Scientist: The surface this nanobody covers is a patch of helices and neighboring loops on an Achromobacter response regulator. Both chains are numbered sequentially, without antibody conventions.

Target: MTDQPLTQCKPTAVLVVEDDETARWLIAELLDQAGYLVSQAGNADEALRCLRDHADIRAIITDIEMPGTMNGFEMALQVKAERPHLVFMITSGRRCHGAHQLPIGMVFGLKPWAPDDMLAILGSLLLGSPAQS

Starting nanobody: EVQLVESGGGLVQPGGSLRLSCAASGFTFSYYPMSWVRQAPGKGLEWVSYITGLGSYINYADSVKGRFTISRDNSKNTLYLQMNSLRAEDTASYYCARELLLSDEYDVWGQGTLVTVSS

This is the structural model for those sequences.
């Protein structure tokens, strides 16, 4: 009963990367109501800019398929390499996927996420990957 | 130690072809986008081509489109530049470079390999 995700003075910062404005807003509202500080991006370029501006972001929820100069999975791999403490939830529409060769702190999920599942998985990822060293 | 080592440069006639290689070590190669950048004698740096870590996106400078092909073999930790239909203006030292997206800079460079296009 003592394990509370937001015991610090500041809420955990998360980034939602999704090109569909309605989907992005719904995910952001779910996370905001759960007590996260939420930033939003519509593509990889915006996401990278947000990450450069906000070093305190701990988690990224991103779609694989995005317009721009790289897809969400490639972005996640490189950002994870540069900031190893970040955790990722990567969403996929129709691909059969599992825990093949993903770095620690990164999971795939099939769309659409059930809200309770998204929150539970995010919480588990954050507990398994402590803040930067 | 993170290292990039280019090879494959040399003297070639106009219209000829050359394939450059860049051997990477000391980091997880497939996680990083890579670029080729060149410097003609007495000139500044000119970006040539870019490829994402898994190869889903590739781009070229207008000056080389249709003639150069960037590729990578992540199982061999090697970046390539196939240069066809070479012209005198392609004469330059060619460098491979690793980009840090969150710093928006190239943080590791190779030593360069010289390509001379001359009769």
């Amino acid at each position: 009963m003592t394990d509370q995700p937001l015991t610090q003075c500041k809420p955990t910062a998360v980034l939602v990367v999704e090109d569909d404005e309605t989907a992005r807003w719904l995910i952001a509202e779910l996370l905001d109501q759960a007590g996260y500080l939420v930033s939003q991006a519509g593509n990889a370029d915006e996401a990278l800019r947000c990450l450069r501006d906000h070093a305190d972001i701990r988690a990224i929820i991103t779609d694989i398929e995005m317009p721009g100069t790289m897809n969400g999975f490639e972005m996640a791999l490189q950002v994870k390499a540069e900031r190893p403490h970040l955790v990722f939830m990567i969403t996929s529409g129709r691909r059969c996927h599992g825990a093949h060769q993903l770095p620690i702190g990164m999971v795939f999920g099939l769309k659409p996420w059930a809200p309770d599942d998204m929150l539970a998985i995010l919480g588990s990822l954050l507990l398994g990957s402590p803040a930067q060293s | 130690e993170v290292q990039l080592v280019e090879s494959g440069g040399g003297l070639v006639q106009p219209g000829g072809s050359l394939r450059l290689s860049c051997a990477a070590s000391g980091f997880t190669f497939s996680y990083y986008p890579m670029s080729w950048v060149r410097q003609a004698p007495g000139k500044g740096l000119e970006w040539v081509s870019y490829i994402t870590g898994l190869g889903s996106y590739i781009n070229y400078a207008d000056s080389v489109k249709g003639r150069f092909t960037i590729s990578r073999d992540n199982s061999k930790n090697t970046l390539y530049l196939q240069m066809n239909s070479l012209r005198a203006e392609d004469t330059a030292s060619y460098y491979c470079a690793r980009e840090l997206l969150l710093s928006d800079e190239y943080d590791v460079w190779g030593q360069g390999t010289l390509v001379t296009v001359s009769s």

Colleague: The structures are modelled, so read every effect on binding as a prediction.

Scientist: The first candidate changes the binder's threonine 52 to serine, glycine 55 to serine and serine 103 to lysine. How does it fare?

Colleague: It ranks higher and becomes the working design. In CDR2, Ser52 stops packing against target Glu74 but still hydrogen-bonds to it, as does the backbone at 55. Position 103 in CDR3 only grazes target Glu82, before and after. No single mutation can take the credit.

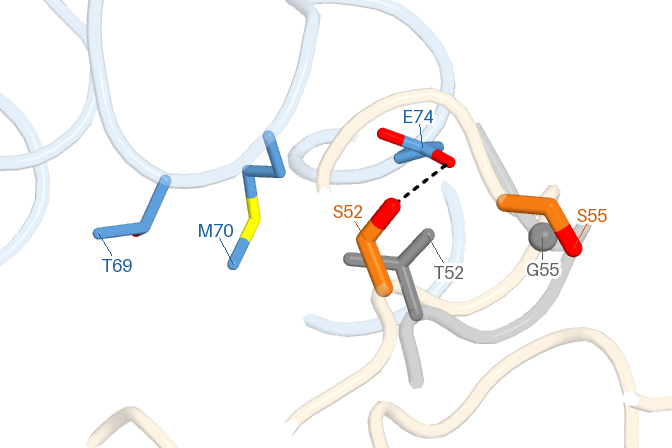
Threonine 52 to serine and glycine 55 to serine near target Thr69, Met70 and Glu74, with old side chains gray, new ones orange and target residues blue. Here and below, any dashes link polar atoms that lie close in one sampled model; the discussion ignores those that don't recur across predictions.

Scientist: What about serine 56 to lysine?

Colleague: That is predicted to diminish binding. Binder Ser56 hydrogen-bonds to target Glu74 and the Asn71 backbone. With lysine, the nanobody changes pose and this residue meets target Glu29 instead. A short hydroxyl side chain probably fits the original site better.

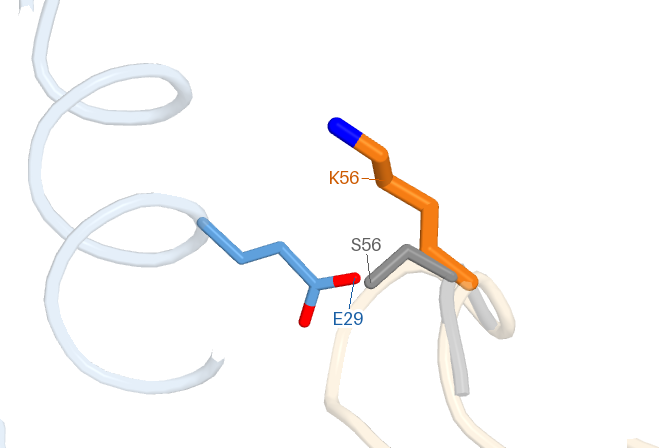
Serine 56 to lysine near target Glu29, with the old binder overlaid on the new pose.

Scientist: And glutamate 99 to tyrosine, in CDR3?

Colleague: The calculation disfavors it. The backbone bond to target Gln78 survives. Binder Leu102 gains a hydrogen bond to target Arg52, while binder Tyr50 loses one to the target's Thr69 backbone, which may be the cost.

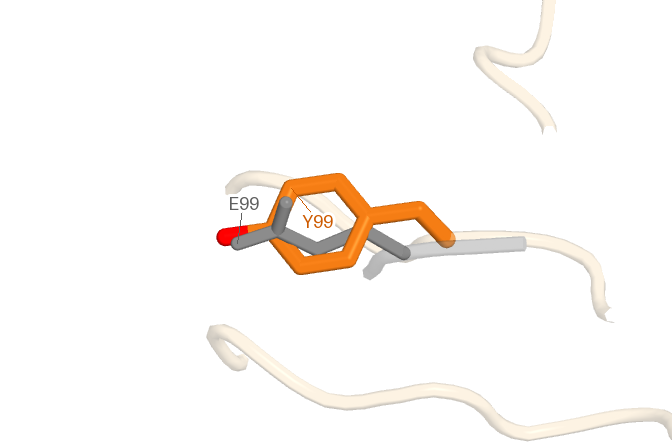
Glutamate 99 to tyrosine, with no target residue close enough to draw.

Scientist: Tyrosine 31 to phenylalanine, in CDR1?

Colleague: The modelled interface deteriorates sharply. Binder Tyr31 rests against target Leu77, but with phenylalanine the nanobody cannot be placed reliably. That contact doesn't explain so large an effect.

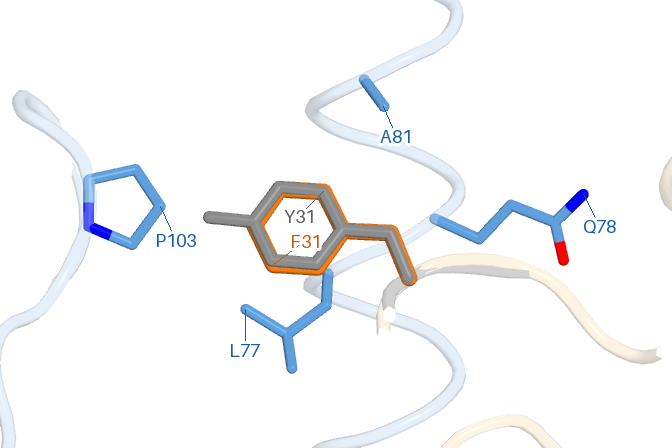
Tyrosine 31 to phenylalanine, overlaid on the earlier pose near target Leu77, Gln78 and Ala81.

Scientist: Proline 33 to methionine, in the same loop?

Colleague: This is predicted to boost binding, and joins the working design. Proline lies against target Gln78, whereas methionine reaches target Met70 and makes a backbone hydrogen bond to Gln78. Its flexible nonpolar chain and free backbone NH may both help. Binder Ser56 gains a bond to target Asn71, while Tyr50 loses its Thr69 bond and Ser52 its Met70 contact.

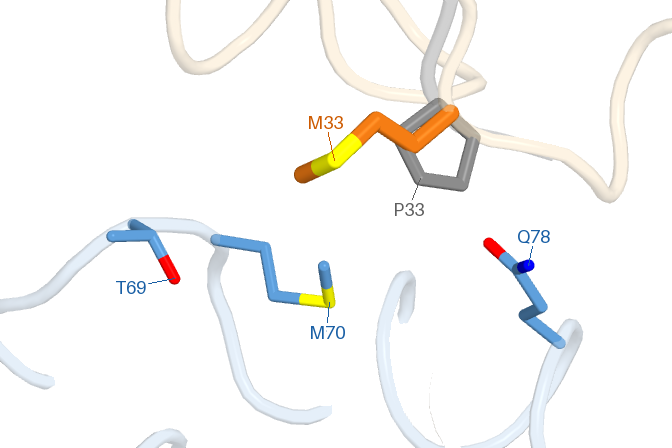
Proline 33 to methionine near target Thr69, Met70 and Gln78.

Scientist: What does leucine 54 to phenylalanine do in CDR2?

Colleague: Predicted binding hardly changes, so leucine stays. The ring keeps leucine's contacts with target Phe73 and Glu74 and adds Leu77, but binder Ser56 loses its Asn71 bond. Either hydrophobic side chain seems acceptable.

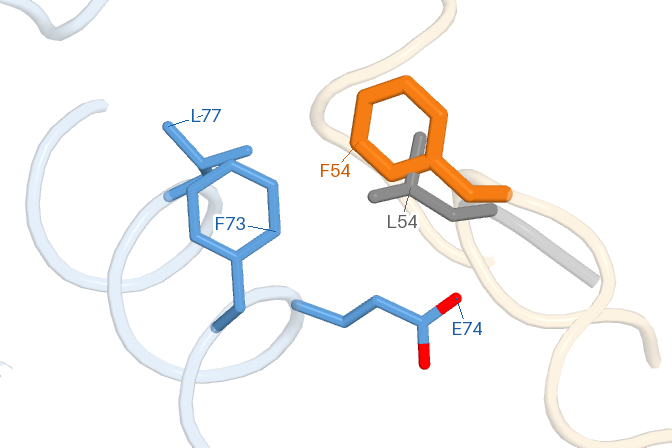
Leucine 54 to phenylalanine near target Phe73, Glu74 and Leu77.

Scientist: Glutamate 99 to histidine?

Colleague: It ranks about level and isn't kept. The backbone still bonds to target Gln78. Binder Leu102 gains a bond to target Arg52 as Ser56 loses one to Asn71, perhaps an even trade.

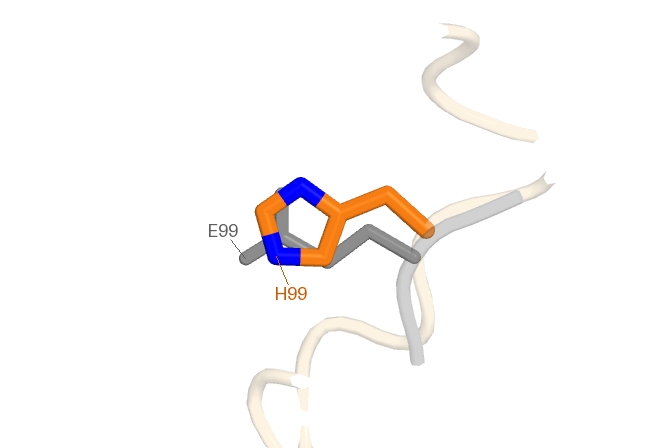
Glutamate 99 to histidine, with no target residue within drawing range.

Scientist: And returning serine 55 to glycine?

Colleague: The calculation is indifferent, and serine remains. Binder Ser56 loses its Asn71 bond, but position 55 holds target Glu74 through its backbone either way, so its hydroxyl appears dispensable.

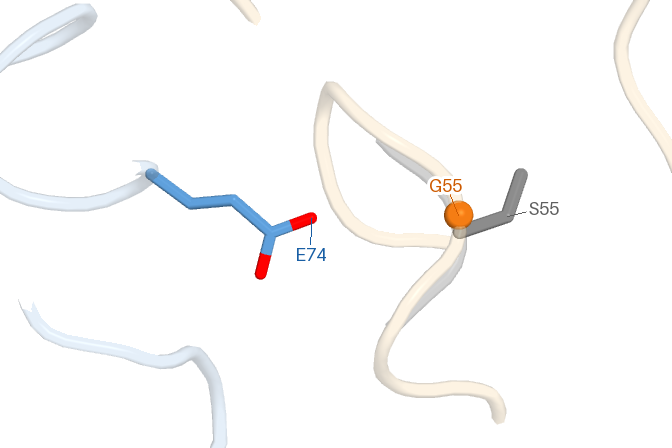
Serine 55 to glycine beside target Glu74.

Scientist: Leucine 54 to lysine?

Colleague: That is expected to hurt badly, and no dependable pose emerges. Although target Glu74 is acidic, leucine also lies against target Phe73, where a charged group is probably unwelcome.

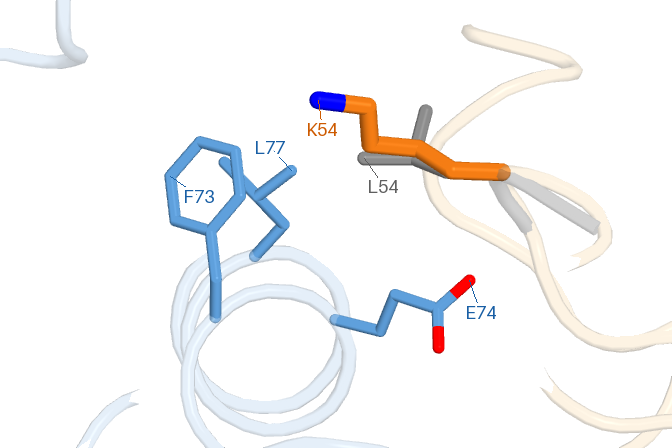
Leucine 54 to lysine, overlaid on the earlier pose near target Phe73, Glu74 and Leu77.

Scientist: What about glutamate 99 to tyrosine on the present working design?

Colleague: This time the modelled interface improves, and the mutation carries forward. The backbone bond to target Gln78 is unchanged, so the contacts don't explain the gain. Only binder Met33 distinguishes this background from the earlier one. Perhaps tyrosine costs less because the Tyr50 bond is already gone.

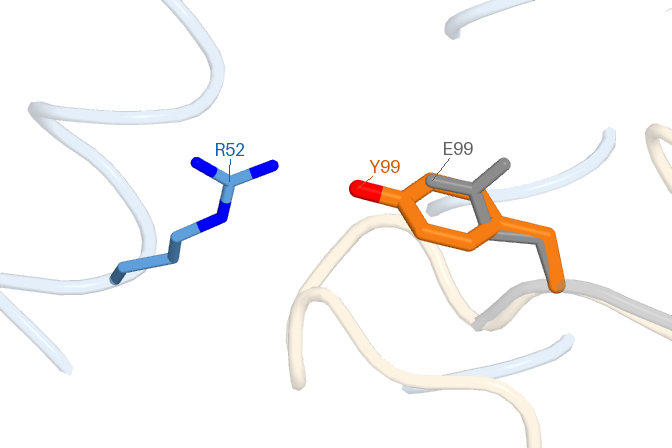
Glutamate 99 to tyrosine near target Arg52.

Scientist: Leucine 102 to proline, further along CDR3?

Colleague: It ranks far lower, with no trustworthy pose. Binder Leu102 nestles among target Leu51, Val79, Glu82 and Arg83, and its backbone bonds to Glu82. Proline is shorter, restricts the loop and lacks a backbone NH, so it probably disrupts both roles.

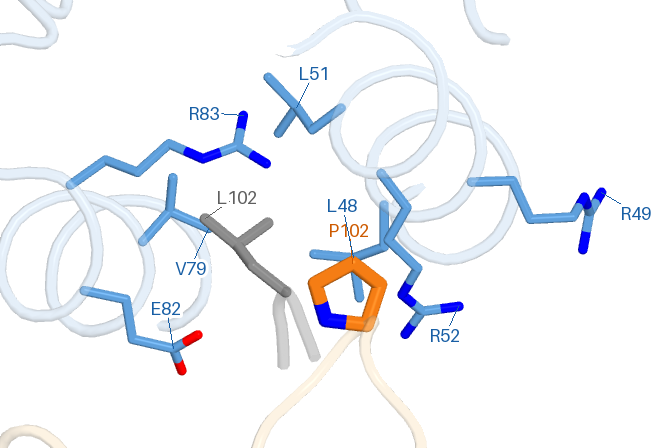
Leucine 102 to proline, overlaid on the earlier pose near target Leu51, Val79, Glu82 and Arg83.

Scientist: Tyrosine 31 to leucine?

Colleague: The modelled interface holds about steady, and tyrosine stays. Leucine keeps the contact with target Leu77, although binder positions 31 and 32 both lose Ala81. Neither ring nor hydroxyl seems essential, leaving the phenylalanine result unexplained.

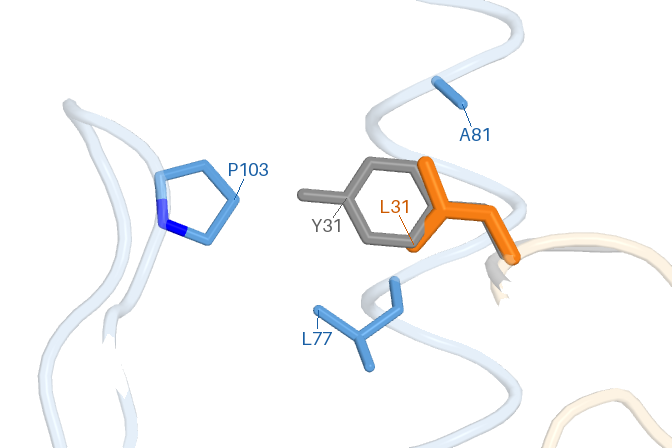
Tyrosine 31 to leucine near target Leu77, Ala81 and Pro103.

Scientist: What about tyrosine 31 to valine, tyrosine 99 to asparagine and leucine 101 to methionine together?

Colleague: The calculation strongly disfavors them. Binder Leu101 normally touches target Leu48, Met70 and Gln78, with backbone bonds to Arg52 and Glu82. Here the nanobody shifts: Met101 meets target Leu26, Ile27, Leu30, Trp113 and Pro115, Val31 joins it at Leu30 and Pro115, and Asn99 finds no stable partner. The cause can't be isolated.

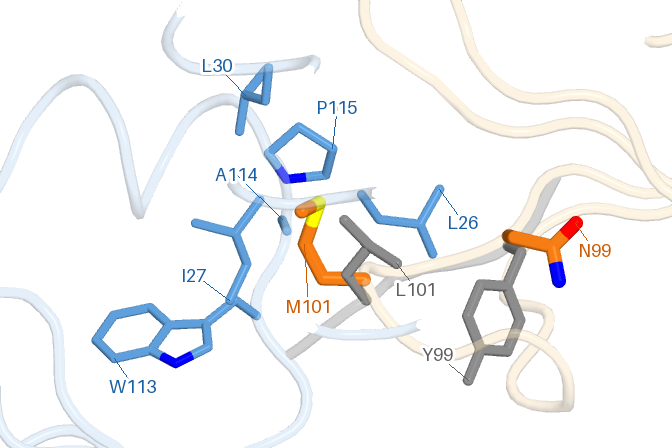
Leucine 101 to methionine and tyrosine 99 to asparagine near target Leu26, Leu30 and Trp113, with the old binder overlaid on the new pose.

Scientist: Tyrosine 31 to leucine, serine 52 to arginine and leucine 101 to tryptophan?

Colleague: Together they are expected to hurt. Binder Trp101 reaches target Met75 and Val79 and bonds to Gln78, but leaves Met70. Binder Arg52 trades the Glu74 bond for Met70 packing and a bond to the Asn71 backbone. The binder's Leu31, Met33, Leu54 and Tyr57 all lose packing. Since Leu31 alone is neutral, the bulkier pair may be displacing their neighbors.

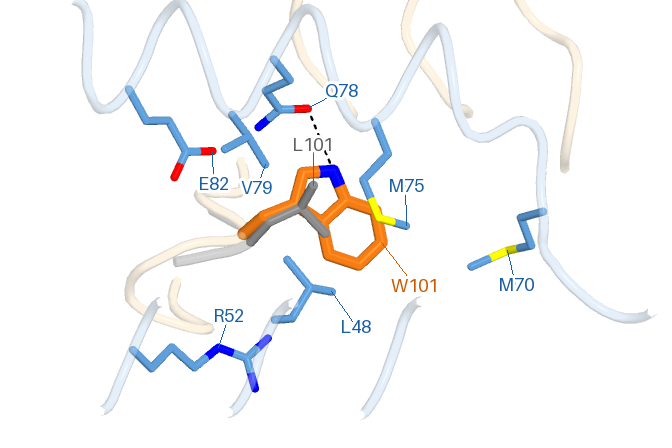
Leucine 101 to tryptophan near target Leu48, Met75, Gln78 and Val79.

Scientist: Tyrosine 32 to serine, leucine 54 to arginine and tyrosine 57 to phenylalanine?

Colleague: Predicted binding diminishes greatly. Binder Ser32 only brushes target Gln78, where tyrosine covers both it and Ala81. Arg54 keeps leucine's contacts and adds Leu77, but brings charge beside Phe73, while Phe57 loses target Gly68. Binder Ser55 and Ser56 also lose bonds to Glu74 and Asn71, respectively. Any of these could contribute.

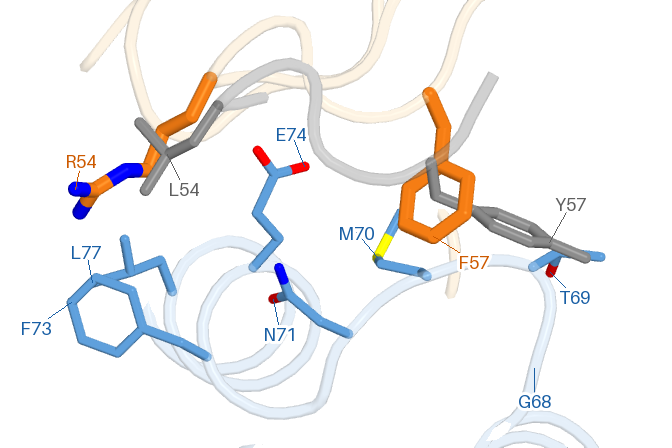
Tyrosine 57 to phenylalanine and leucine 54 to arginine near target Thr69, Met70, Phe73 and Glu74.

Scientist: Serine 55 to asparagine, tyrosine 57 to leucine and leucine 101 to histidine?

Colleague: This candidate ranks much lower and yields no credible pose. It removes the ring covering target Gly68, Thr69 and Met70 and puts a polar group by Leu48. Both are plausible costs, but neither is separable from the change at 55.

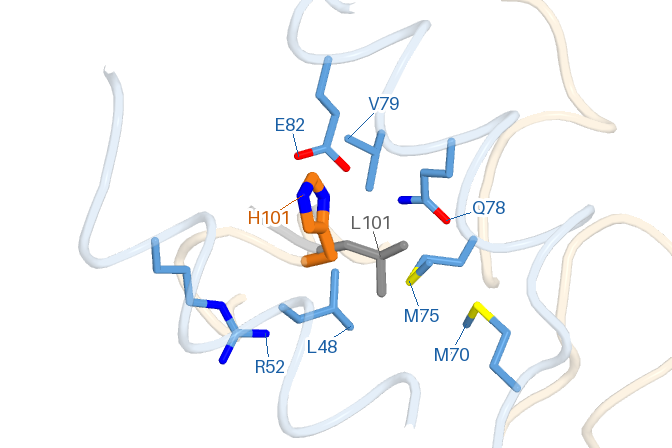
Leucine 101 to histidine, overlaid on the earlier pose near target Leu48, Met70 and Gln78.

Scientist: Which design is best overall?

Colleague: The one with Met33, Ser52, Ser55, Tyr99 and Lys103. It ranks far above the start and has a confidently modelled interface.

Final nanobody: EVQLVESGGGLVQPGGSLRLSCAASGFTFSYYMMSWVRQAPGKGLEWVSYISGLSSYINYADSVKGRFTISRDNSKNTLYLQMNSLRAEDTASYYCARYLLLKDEYDVWGQGTLVTVSS

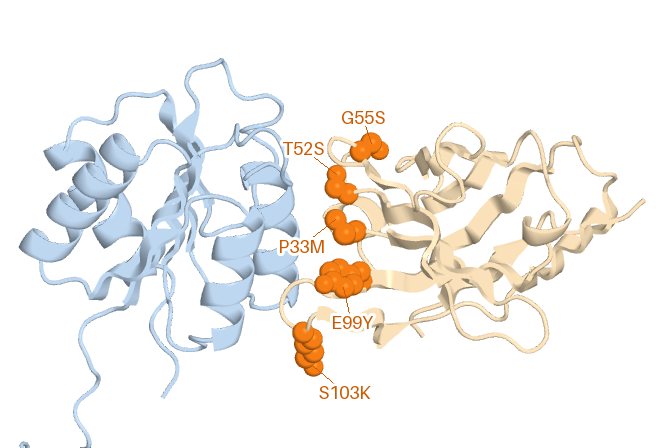
The final complex, with the target pale blue, the binder pale orange and side chains that differ from the start as orange spheres.

Scientist: So what does this target want?

Colleague: The predictions favor small CDR2 residues around target Glu74, with serines at binder 52 and 56 and serine or glycine at 55. They prefer leucine or phenylalanine at 54, against target Phe73, and tyrosine or leucine at 31, against Leu77. Binder Met33 and Tyr57 cover target Met70, Tyr32 covers Ala81, and Tyr99 is favored alongside Met33. Leucines at binder 101 and 102 supply hydrophobic packing while their backbones bond to target Glu82 and, from 101, Arg52. The calculations argue against lysine at 54 or 56, phenylalanine at 31 and proline at 102.